The target was a peptidase C-terminal archaeal/bacterial domain-containing protein from Cyanophyceae: MRPQSLFRTSAALLVGATLLCSSSAIATPDQARAYLENAAYDELPDYVFSGRPLTGSIAGGQYTHRTVRLRAGVEYIFMAACDDYCTDVDLYLYDRYGQTLLDSDSDTDDYPIISFTPSNTGNYRLSIQMYTCSNSTCGYAIGTLTR

The starting binder was an antibody Fv: VH: EVQLQESGPSLVKPSQTLSLTCSVTGDSVSSRLKSWIRKFPGNKLEYMGYIFIFGSTSYHPSLKSRISITRDTSKNQYYLQLNSVTTEDTATYYCASGGMRVWGAGTTVTVSS VL: DIVLTQSPATLSVTPGDSVSLSCRASQSVINRLHWYQQKSHESPRLLIKYANIRNSGIPSRFSGSGSGTDFTLSINSVETEDFGMYFCQQRLGTTYTFGGGTKLEIK

The two are predicted to dock like this:
């Protein structure tokens, strides 16, 4: 159900509600980003986000892939989170062709976290699997952190 | 369900090393950040430090010269060592996991002659 | 280090009273302020995270508010199981710190 009048008249409501929508956020990539940020503050106190987290939505059981450019010798932490309709999301790091698995975190616990220090500067492939999703799609977020 | 349990001596003499063990069940000791906290007589809490999921550590500056936190993944345990204790180290010691969302029951250590 | 000052040090109340506990930080911690309850002979229990989010399983009579430097834990209609110590904690600075605590006791 999408009332057209809300989009036409709610510009002021969007400004007024953006800070207060935290009380009942609908499952979205933005919720997954918020969960990612809180989890990183709790689990990775010495690290900061390197750029904006990558976000999106995918169906349960499905994968999504993102290319990341990494510099040789830099320690990177990759962390992922998902929304309230998702109870398990898995994270994988591959070479640039997606053929050699370099690291993964597929534990059933909260947020997958992996560490990687590349020996070569170049492109690498991050893959996230939406392992469980009780909605048609679930939101996810992937963060890259350095220190 | 993640559970943590502290163990070690209840009495330690001044100048000795205090050694405590935290046993972790329901999760891997390396899946989340693990920390040590102590509560002094009079209800003052002090965060002591942590061991990170990939093995590096961070310590409260006031303890840095005499504290060590280590772990053994094969036993699913992590440890506190506090060297050169004084009576001021008398406290209840807690281990905690995941940004201190899950705490052990605590163990009381008295430093006395 | 960021100093957290809790007040009052002791609150004496009758079950059914509503109370507010204060935590003030020496510098802004944004919303990185958490509340713990510790009953006698128990370990601390996380009540409120990130200033105003109840932890799973925490009764709705507990609520948190504030941001920056001034934070409040409110207990609407205190129950007998609520007596004990309450600590605030911040996780923003170079070290994590706790407030000195507020003891909630029966009048």
């Amino acid at each position: 159900m999408r009332p057209q009048s809300l989009f036409r008249t709610s510009a002021a409501l969007l400004v007024g509600a953006t800070l207060l929508c935290s009380s009942s956020a609908i499952a979205t990539p933005d919720q997954a980003r918020a969960y990612l940020e809180n989890a990183a503050y709790d689990e990775l106190p010495d690290y900061v986000f390197s750029g904006r987290p990558l976000t999106g939505s995918i169906a349960g059981g499905q994968y999504t892939h993102r290319t990341v450019r990494l510099r040789a010798g830099v320690e990177y932490i990759f962390m992922a989170a998902c929304d309230d309709y998702c109870t398990d999301v898995d994270l994988y790091l591959y070479d640039r062709y997606g053929q050699t698995l370099l690291d993964s975190d597929s534990d059933t616990d909260d947020y997958p976290i992996i560490s990687f220090t590349p020996s070569n500067t170049g492109n690498y492939r991050l893959s996230i699997q939406m392992y469980t999703c009780s909605n048609s799609t679930c939101g996810y977020a992937i963060g890259t952190l350095t220190r | 369900e993640v559970q943590l349990q502290e163990s070690g001596p209840s009495l330690v003499k001044p100048s000795q090393t205090l050694s405590l063990t935290c046993s972790v069940t329901g999760d891997s000791v390396s899946s989340r950040l693990k920390s040590w906290i102590r509560k002094f007589p009079g209800n003052k809490l002090e965060y002591m430090g942590y061991i990170f999921i990939f093995g590096s550590t961070s310590y409260h500056p006031s303890l840095k010269s005499r504290i060590s936190i280590t772990r053994d993944t094969s036993k699913n345990q992590y440890y506190l060592q506090l060297n050169s204790v004084t009576t001021e180290d008398t406290a209840t010691y807690y281990c905690a996991s995941g940004g201190m969302r899950v705490w052990g029951a605590g163990t009381t250590v008295t430093v006395s002659s | 280090d960021i100093v957290l000052t809790q007040s009052p040090a002791t609150l004496s109340v009758t079950p059914g009273d509503s109370v507010s506990l204060s935590c003030r930080a020496s510098q802004s911690v944004i919303n990185r302020l958490h509340w713990y309850q510790q009953k006698s002979h128990e370990s601390p229990r996380l009540l409120i995270k990130y200033a105003n989010i109840r932890n799973s399983g925490i009764p709705s009579r507990f609520s948190g508010s504030g941001s920056g430097t001034d934070f409040t834990l409110s207990i609407n209609s205190v129950e007998t199981e609520d007596f004990g110590m309450y600590f605030c904690q911040q996780r923003l600075g170079t070290t994590y710190t706790f407030g000195g605590g507020t003891k909630l006791e029966i009048k």

The site comprised target residues Asn38, Tyr41, Asp42 and Glu43 in helical structure; Leu44, Pro45, Asp46, Tyr47, Asp110 and Arg147 in loops; and Ile77, Ile113 and Ser115 on strands. Numbering runs sequentially along each chain, not by an antibody scheme. All structures and binding effects described here were computed, and none was measured.

## Round 1

The heavy chain received glycine in place of both Ile53, which packed against target Ile113, and Arg101, which had no stable target contact. Predicted affinity decreased sharply, and no reliable binding pose emerged. Lost hydrophobic contact or added loop flexibility may have been responsible.

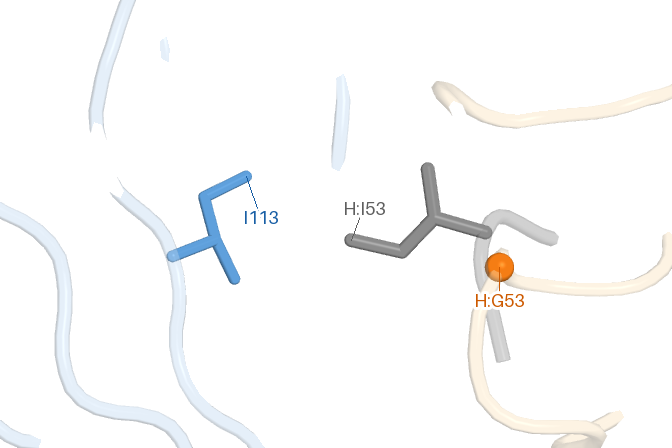
Glycine in place of heavy-chain Ile53 near target Ile113, with the old side chain gray, the new orange and target residues blue. Each close-up shows one of several predicted models, with close polar atoms joined by dashes; the text goes by what most predictions agree on, which may be fewer bonds.

## Round 2

Glycine was tried in place of heavy-chain Arg32, which lay against target Glu43 and Asp110, and valine in place of heavy-chain Phe52, which contacted target Leu44 and Tyr47. The variant was a far poorer predicted binder. Its placement was uncertain, perhaps because two contacting side chains were cut back together.

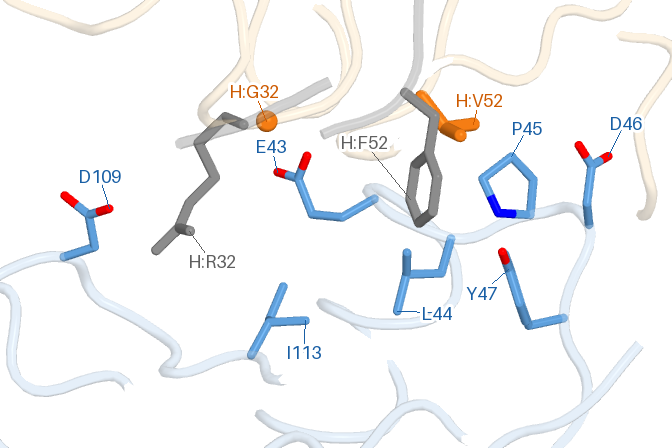
Valine in place of heavy-chain Phe52 and glycine in place of Arg32, near target Glu43 through Tyr47.

## Round 3

The heavy chain took asparagine in place of Asp27, near the like-charged target Asp109, and phenylalanine in place of the unengaged Arg101. Aspartate went in place of light-chain Arg32, which rested on target Tyr41. Predicted affinity decreased greatly, with no dependable pose. A new carboxylate near an acidic site could have outweighed any relief of repulsion at heavy-chain position 27.

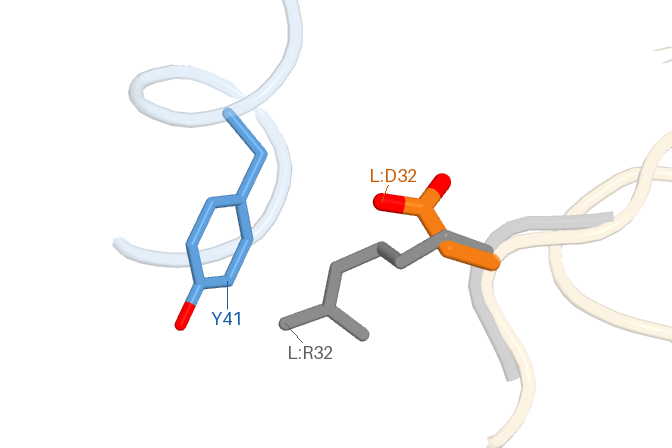
Aspartate in place of light-chain Arg32 beside target Tyr41, overlaid on the earlier design's pose.

## Round 4

Arginine went in place of heavy-chain Leu33, which contacted target Glu43 and Pro45 and hydrogen-bonded to Glu43 through its backbone. Threonine went in place of light-chain Arg91, the salt-bridge partner of target Asp42. The result was a much poorer predicted binder that could not be placed reliably. Loss of the leucine's nonpolar fit, the Asp42 interaction or both may explain this.

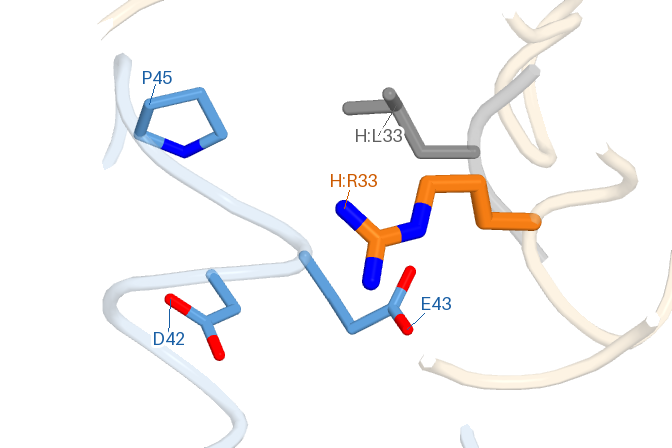
Arginine in place of heavy-chain Leu33, near target Asp42, Glu43 and Pro45.

## Round 5

Histidine was introduced in place of heavy-chain Arg32, the neighbor of target Glu43 and Asp110, and arginine in place of light-chain Tyr50. That tyrosine lay against target Asn38 and hydrogen-bonded to its backbone and to target Asp42. Predicted affinity decreased steeply, leaving no trustworthy pose. A flexible arginine possibly could not reproduce the bonds of a hydroxyl held on a rigid ring.

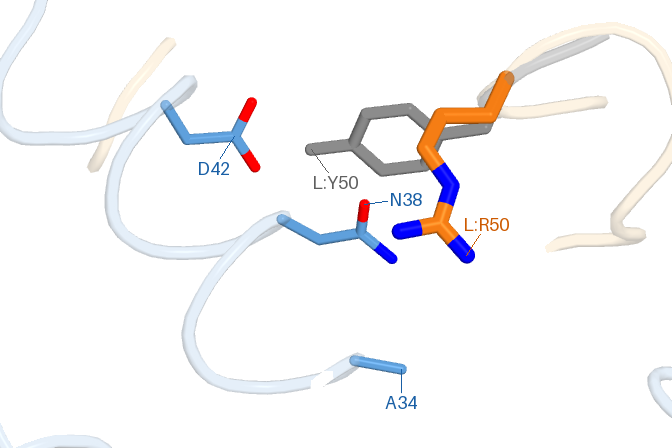
Arginine in place of light-chain Tyr50 near target Asn38 and Asp42, overlaid on the earlier design's pose.

## Round 6

The heavy chain received asparagine in place of Arg32 (against target Glu43 and Asp110) and methionine in place of Phe52 (against target Leu44 and Tyr47). Methionine also went in place of light-chain Tyr96, which grazed target Tyr41 and Pro45. This variant was a better predicted binder and replaced the starting design as the current lead.

Heavy-chain Met52 lay along target Leu44, Pro45, Asp46 and Tyr47, and light-chain Arg91 gained a hydrogen bond to the target Asp42 backbone. Heavy-chain Asn32 only brushed target Glu43, and light-chain Met96 had no stable contact. Flexible Met52 may have followed the target loop more closely, although no mutation was tested alone.

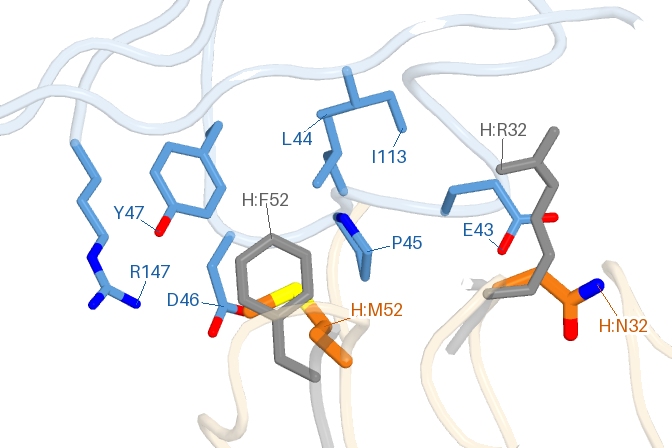
Methionine in place of heavy-chain Phe52 and asparagine in place of Arg32, near target Glu43 through Tyr47.

## Round 7

Serine went in place of heavy-chain Gly99, which skimmed target Asp42 and Glu43. The light chain took lysine in place of Arg32, which hydrogen-bonded to target Asn38 and contacted Tyr41, and aspartate in place of Tyr50, the partner of target Asn38 and Asp42. Predicted affinity decreased sharply, and the pose was unresolved. Repulsion between the new aspartate and target Asp42 was one plausible cause.

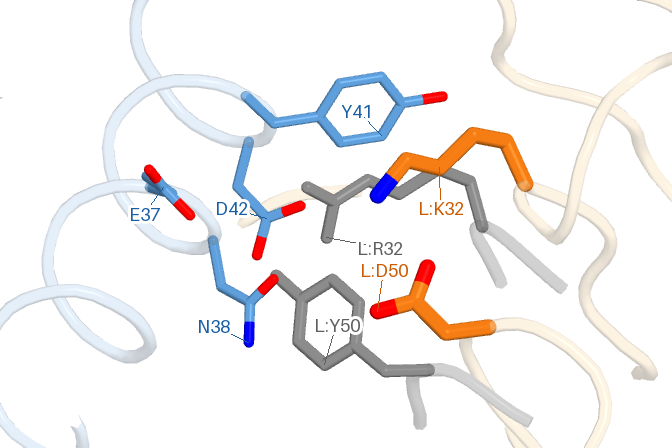
Lysine in place of light-chain Arg32 and aspartate in place of Tyr50, near target Asn38, Tyr41 and Asp42.

## Round 8

Threonine was put in place of both heavy-chain Ser30, which lacked a stable contact, and heavy-chain Met52, which lined target Leu44 through Tyr47. Asparagine went in place of light-chain Arg91, which bonded to the target Asp42 backbone. Predicted affinity was essentially unchanged, and the current lead stayed. Heavy-chain Thr52 only skirted the loop, but hydrogen bonds from light-chain Asn91 to target Asp42 and heavy-chain Ser56 to target Asp46 may have compensated.

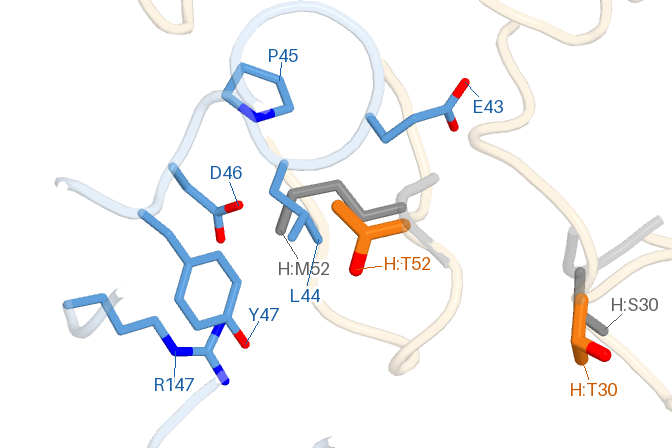
Threonine in place of heavy-chain Met52 and Ser30, with target Glu43 through Tyr47.

## Round 9

The heavy chain took leucine in place of Asn32, which brushed target Glu43; phenylalanine in place of Ile53, which contacted target Ile113; and lysine in place of Ser56, which hydrogen-bonded to target Arg147. The variant was a poorer predicted binder.

Heavy-chain Leu32 met target Glu43, and Phe53 spread over target Leu44, Ile77, Ile113 and Ser115. Heavy-chain Lys56 formed a salt bridge with target Asp46 but approached the positive Arg147. Heavy-chain Phe54 lost target Ile113, and light-chain Arg91 lost its hydrogen bond. Repulsion and these losses may have outweighed the added contacts.

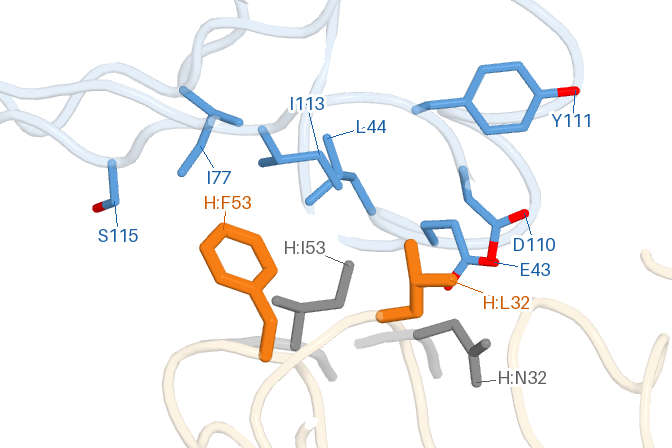
Phenylalanine in place of heavy-chain Ile53 and leucine in place of Asn32, near target Glu43, Leu44, Ile77 and Ile113.

## Round 10

Lysine went in place of heavy-chain Asn32, at the edge of target Glu43. The light chain received glutamate in place of Ile30, which had no stable contact, and asparagine in place of Arg91, which bonded to the target Asp42 backbone. Predicted affinity increased, and all three mutations were carried forward.

Heavy-chain Lys32 packed against target Glu43, light-chain Asn91 hydrogen-bonded to target Asp42, and light-chain Glu30 remained unengaged. Heavy-chain Ile53 also reached target Leu44, and heavy-chain Ser56 bonded to target Asp46. A positive lysine plausibly suited this acidic surface, but its contribution was not isolated.

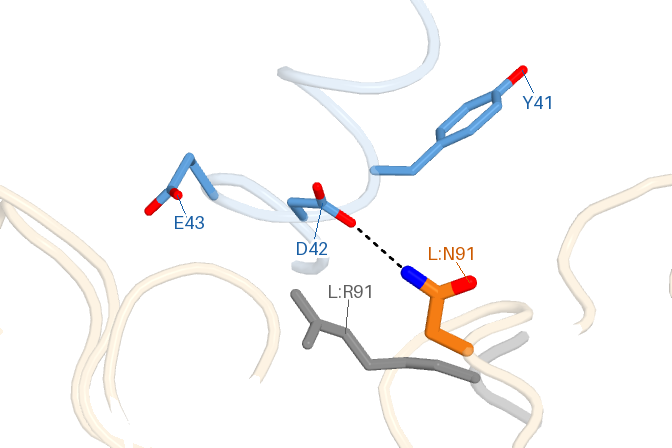
Asparagine in place of light-chain Arg91, near target Tyr41, Asp42 and Glu43.

## Round 11

The heavy chain took glutamate in place of Lys32, beside target Glu43, and tryptophan in place of Phe54, which covered target Leu44, Ile77, Ile113 and Ser115. Phenylalanine went in place of light-chain Tyr50, which bonded to target Asn38 and Asp42. A far poorer predicted binder resulted, without a credible pose. Charge repulsion, the bulkier ring and the missing hydroxyl were all possible causes.

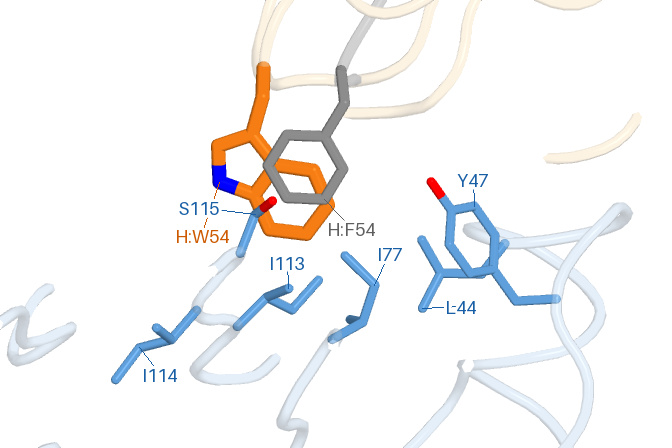
Tryptophan in place of heavy-chain Phe54, near target Leu44, Ile77, Ile113 and Ser115.

## Round 12

Phenylalanine was tried in place of heavy-chain Tyr50, which contacted target Pro45 and hydrogen-bonded to Asp46. The light chain took proline in place of Gly93 and isoleucine in place of Thr94, which respectively grazed and rested on target Pro45. Predicted affinity decreased greatly, and no reliable pose was found. Proline may have distorted the light-chain loop, though the three effects could not be separated.

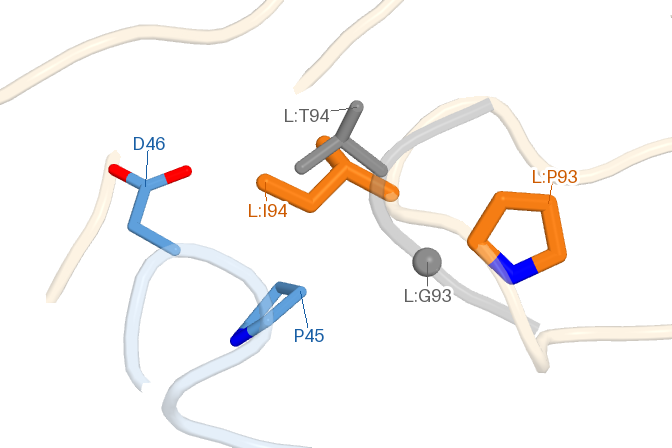
Isoleucine in place of light-chain Thr94 and proline in place of Gly93 near target Pro45 and Asp46, overlaid on the earlier design's pose.

## Round 13

The heavy chain received glycine in place of Lys32 (against target Glu43), asparagine in place of Ser56 (hydrogen-bonded to target Asp46 and Arg147) and lysine in place of Arg101 (now salt-bridged to target Asp42). This was a much poorer predicted binder. The pose moved, Gly32 and Asn56 made only glancing contacts, and Lys101 held none. Weakened contact with the acidic target helix probably contributed.

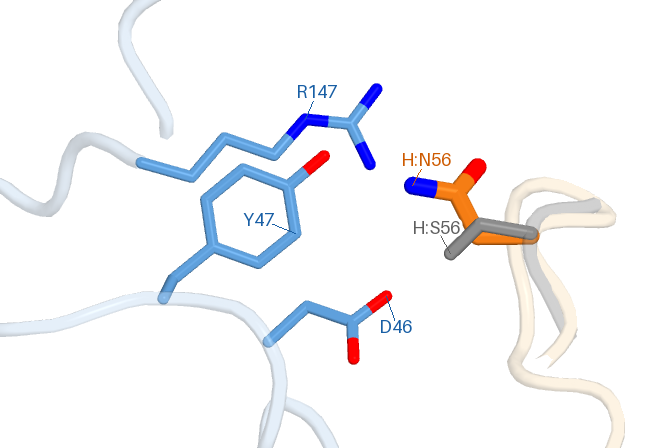
Asparagine in place of heavy-chain Ser56, near target Asp46, Tyr47 and Arg147.

## Round 14

Leucine went in place of heavy-chain Phe54, which covered target Leu44, Ile77, Ile113 and Ser115. The light chain took isoleucine in place of Tyr50, the partner of target Asn38 and Asp42, and glutamate in place of Thr94, on target Pro45. Predicted affinity decreased steeply.

In a shifted pose, heavy-chain Leu54 met target Glu75 and Ile77, and heavy-chain Tyr50 lost its bond to target Asp46. Light-chain Ile50 contacted target Tyr35 and Asn38 without hydrogen bonds, while light-chain Glu94 had no stable contact. The light-chain losses were a plausible cause.

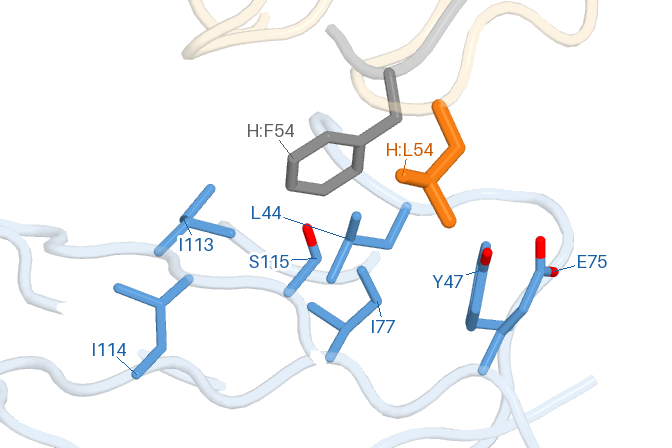
Leucine in place of heavy-chain Phe54, near target Leu44, Glu75, Ile77 and Ile113.

## Round 15

Leucine was again put in place of heavy-chain Phe54, on the patch around target Ile77, now with serine in place of heavy-chain Gly98, which grazed target Glu43. Predicted affinity held about level, and the current lead was retained.

The pose again shifted, with heavy-chain Leu54 on target Glu75 and Ile77 and the bond from heavy-chain Tyr50 to target Asp46 broken. Heavy-chain Ser98 brushed target Glu43 and Tyr111. Unless that serine compensated for the leucine, round 14's decrease probably arose from its light-chain mutations.

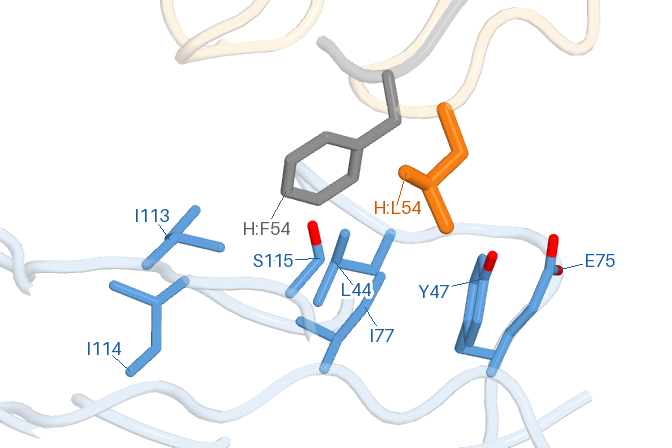
Leucine in place of heavy-chain Phe54, with target Leu44, Glu75, Ile77 and Ser115.

## Round 16

The heavy chain took aspartate in place of Met52, which contacted target Leu44, Asp46 and Tyr47, and asparagine in place of Ser56, which hydrogen-bonded to target Asp46 and Arg147. The variant was a better predicted binder and became the current lead.

Heavy-chain Asn56 hydrogen-bonded to target Tyr47 and Arg147, and heavy-chain Phe54 exchanged target Ile113 for Tyr47. Light-chain Thr94 and Met96 gained contact with target Asp46 and Pro45, respectively, while light-chain Asn91 lost its bond to target Asp42. The gains may have outweighed the losses, but the contacts did not explain why heavy-chain Asp52 was tolerated beside the like-charged target Asp46.

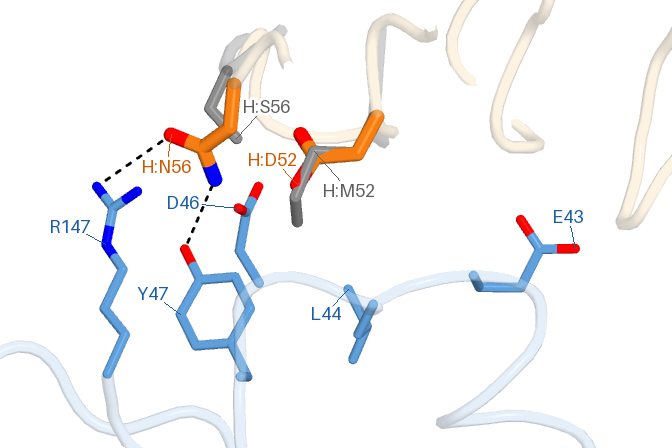
Aspartate in place of heavy-chain Met52 and asparagine in place of Ser56, near target Asp46, Tyr47 and Arg147.

## Round 17

The heavy chain received serine in place of Asp52, near target Asp46, and alanine in place of Gly99, which skimmed target Asp42 and Glu43. Lysine went in place of light-chain Tyr50, which bonded to target Asn38 and Asp42 and also contacted Tyr41. Predicted affinity decreased sharply.

Heavy-chain Ser52 had no stable contact, and heavy-chain Ala99 met target Asp42. Light-chain Lys50 packed against and hydrogen-bonded to target Asn38 alone. Losing the tyrosine's span across the helix was a likely contributor.

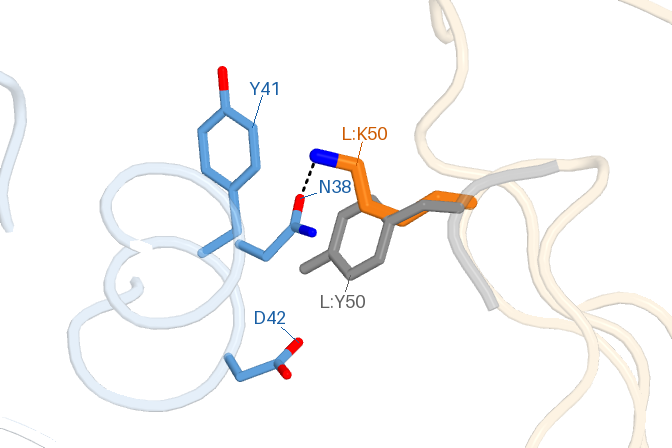
Lysine in place of light-chain Tyr50, near target Asn38, Tyr41 and Asp42.

## The resulting design

The best design came from round 16 and was a far better predicted binder than the start: VH: EVQLQESGPSLVKPSQTLSLTCSVTGDSVSSKLKSWIRKFPGNKLEYMGYIDIFGNTSYHPSLKSRISITRDTSKNQYYLQLNSVTTEDTATYYCASGGMRVWGAGTTVTVSS VL: DIVLTQSPATLSVTPGDSVSLSCRASQSVENRLHWYQQKSHESPRLLIKYANIRNSGIPSRFSGSGSGTDFTLSINSVETEDFGMYFCQQNLGTTMTFGGGTKLEIK

Its heavy chain carried lysine in place of Arg32, aspartate in place of Phe52 and asparagine in place of Ser56. Its light chain carried glutamate in place of Ile30, asparagine in place of Arg91 and methionine in place of Tyr96. The interface was modelled with confidence.

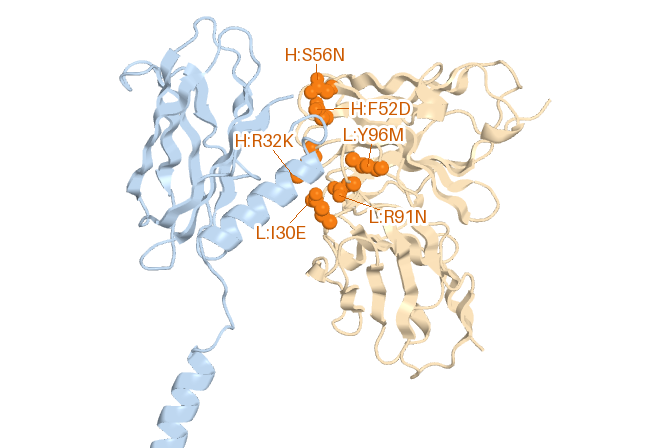
The final complex, with the target pale blue, the binder pale orange and side chains that differ from the start as orange spheres.

At the target helix, the predictions favored light-chain Tyr50 linking Asn38 and Asp42, with light-chain Arg32 on target Tyr41. They also favored basic side chains facing acidic ones: heavy-chain Lys32 and Arg101 formed salt bridges with target Asp110 and Asp42. Heavy-chain Leu33 and Tyr50 and light-chain Thr94 and Met96 enclosed target Pro45, while hydrophobic heavy-chain residues 53 and 54 covered target Leu44, Ile77 and Ile113. Heavy-chain position 56 suited a neutral hydrogen-bonding side chain near target Arg147, with asparagine faring best alongside heavy-chain Asp52.

The predictions disfavored every variant that replaced light-chain Tyr50 or Arg32, or heavy-chain Gly99 or Arg101. They also disfavored heavy chains with glycine at 32 or 53, glutamate at 32 or lysine at 56. Because mutations always came in combination, each of these preferences remained an inference.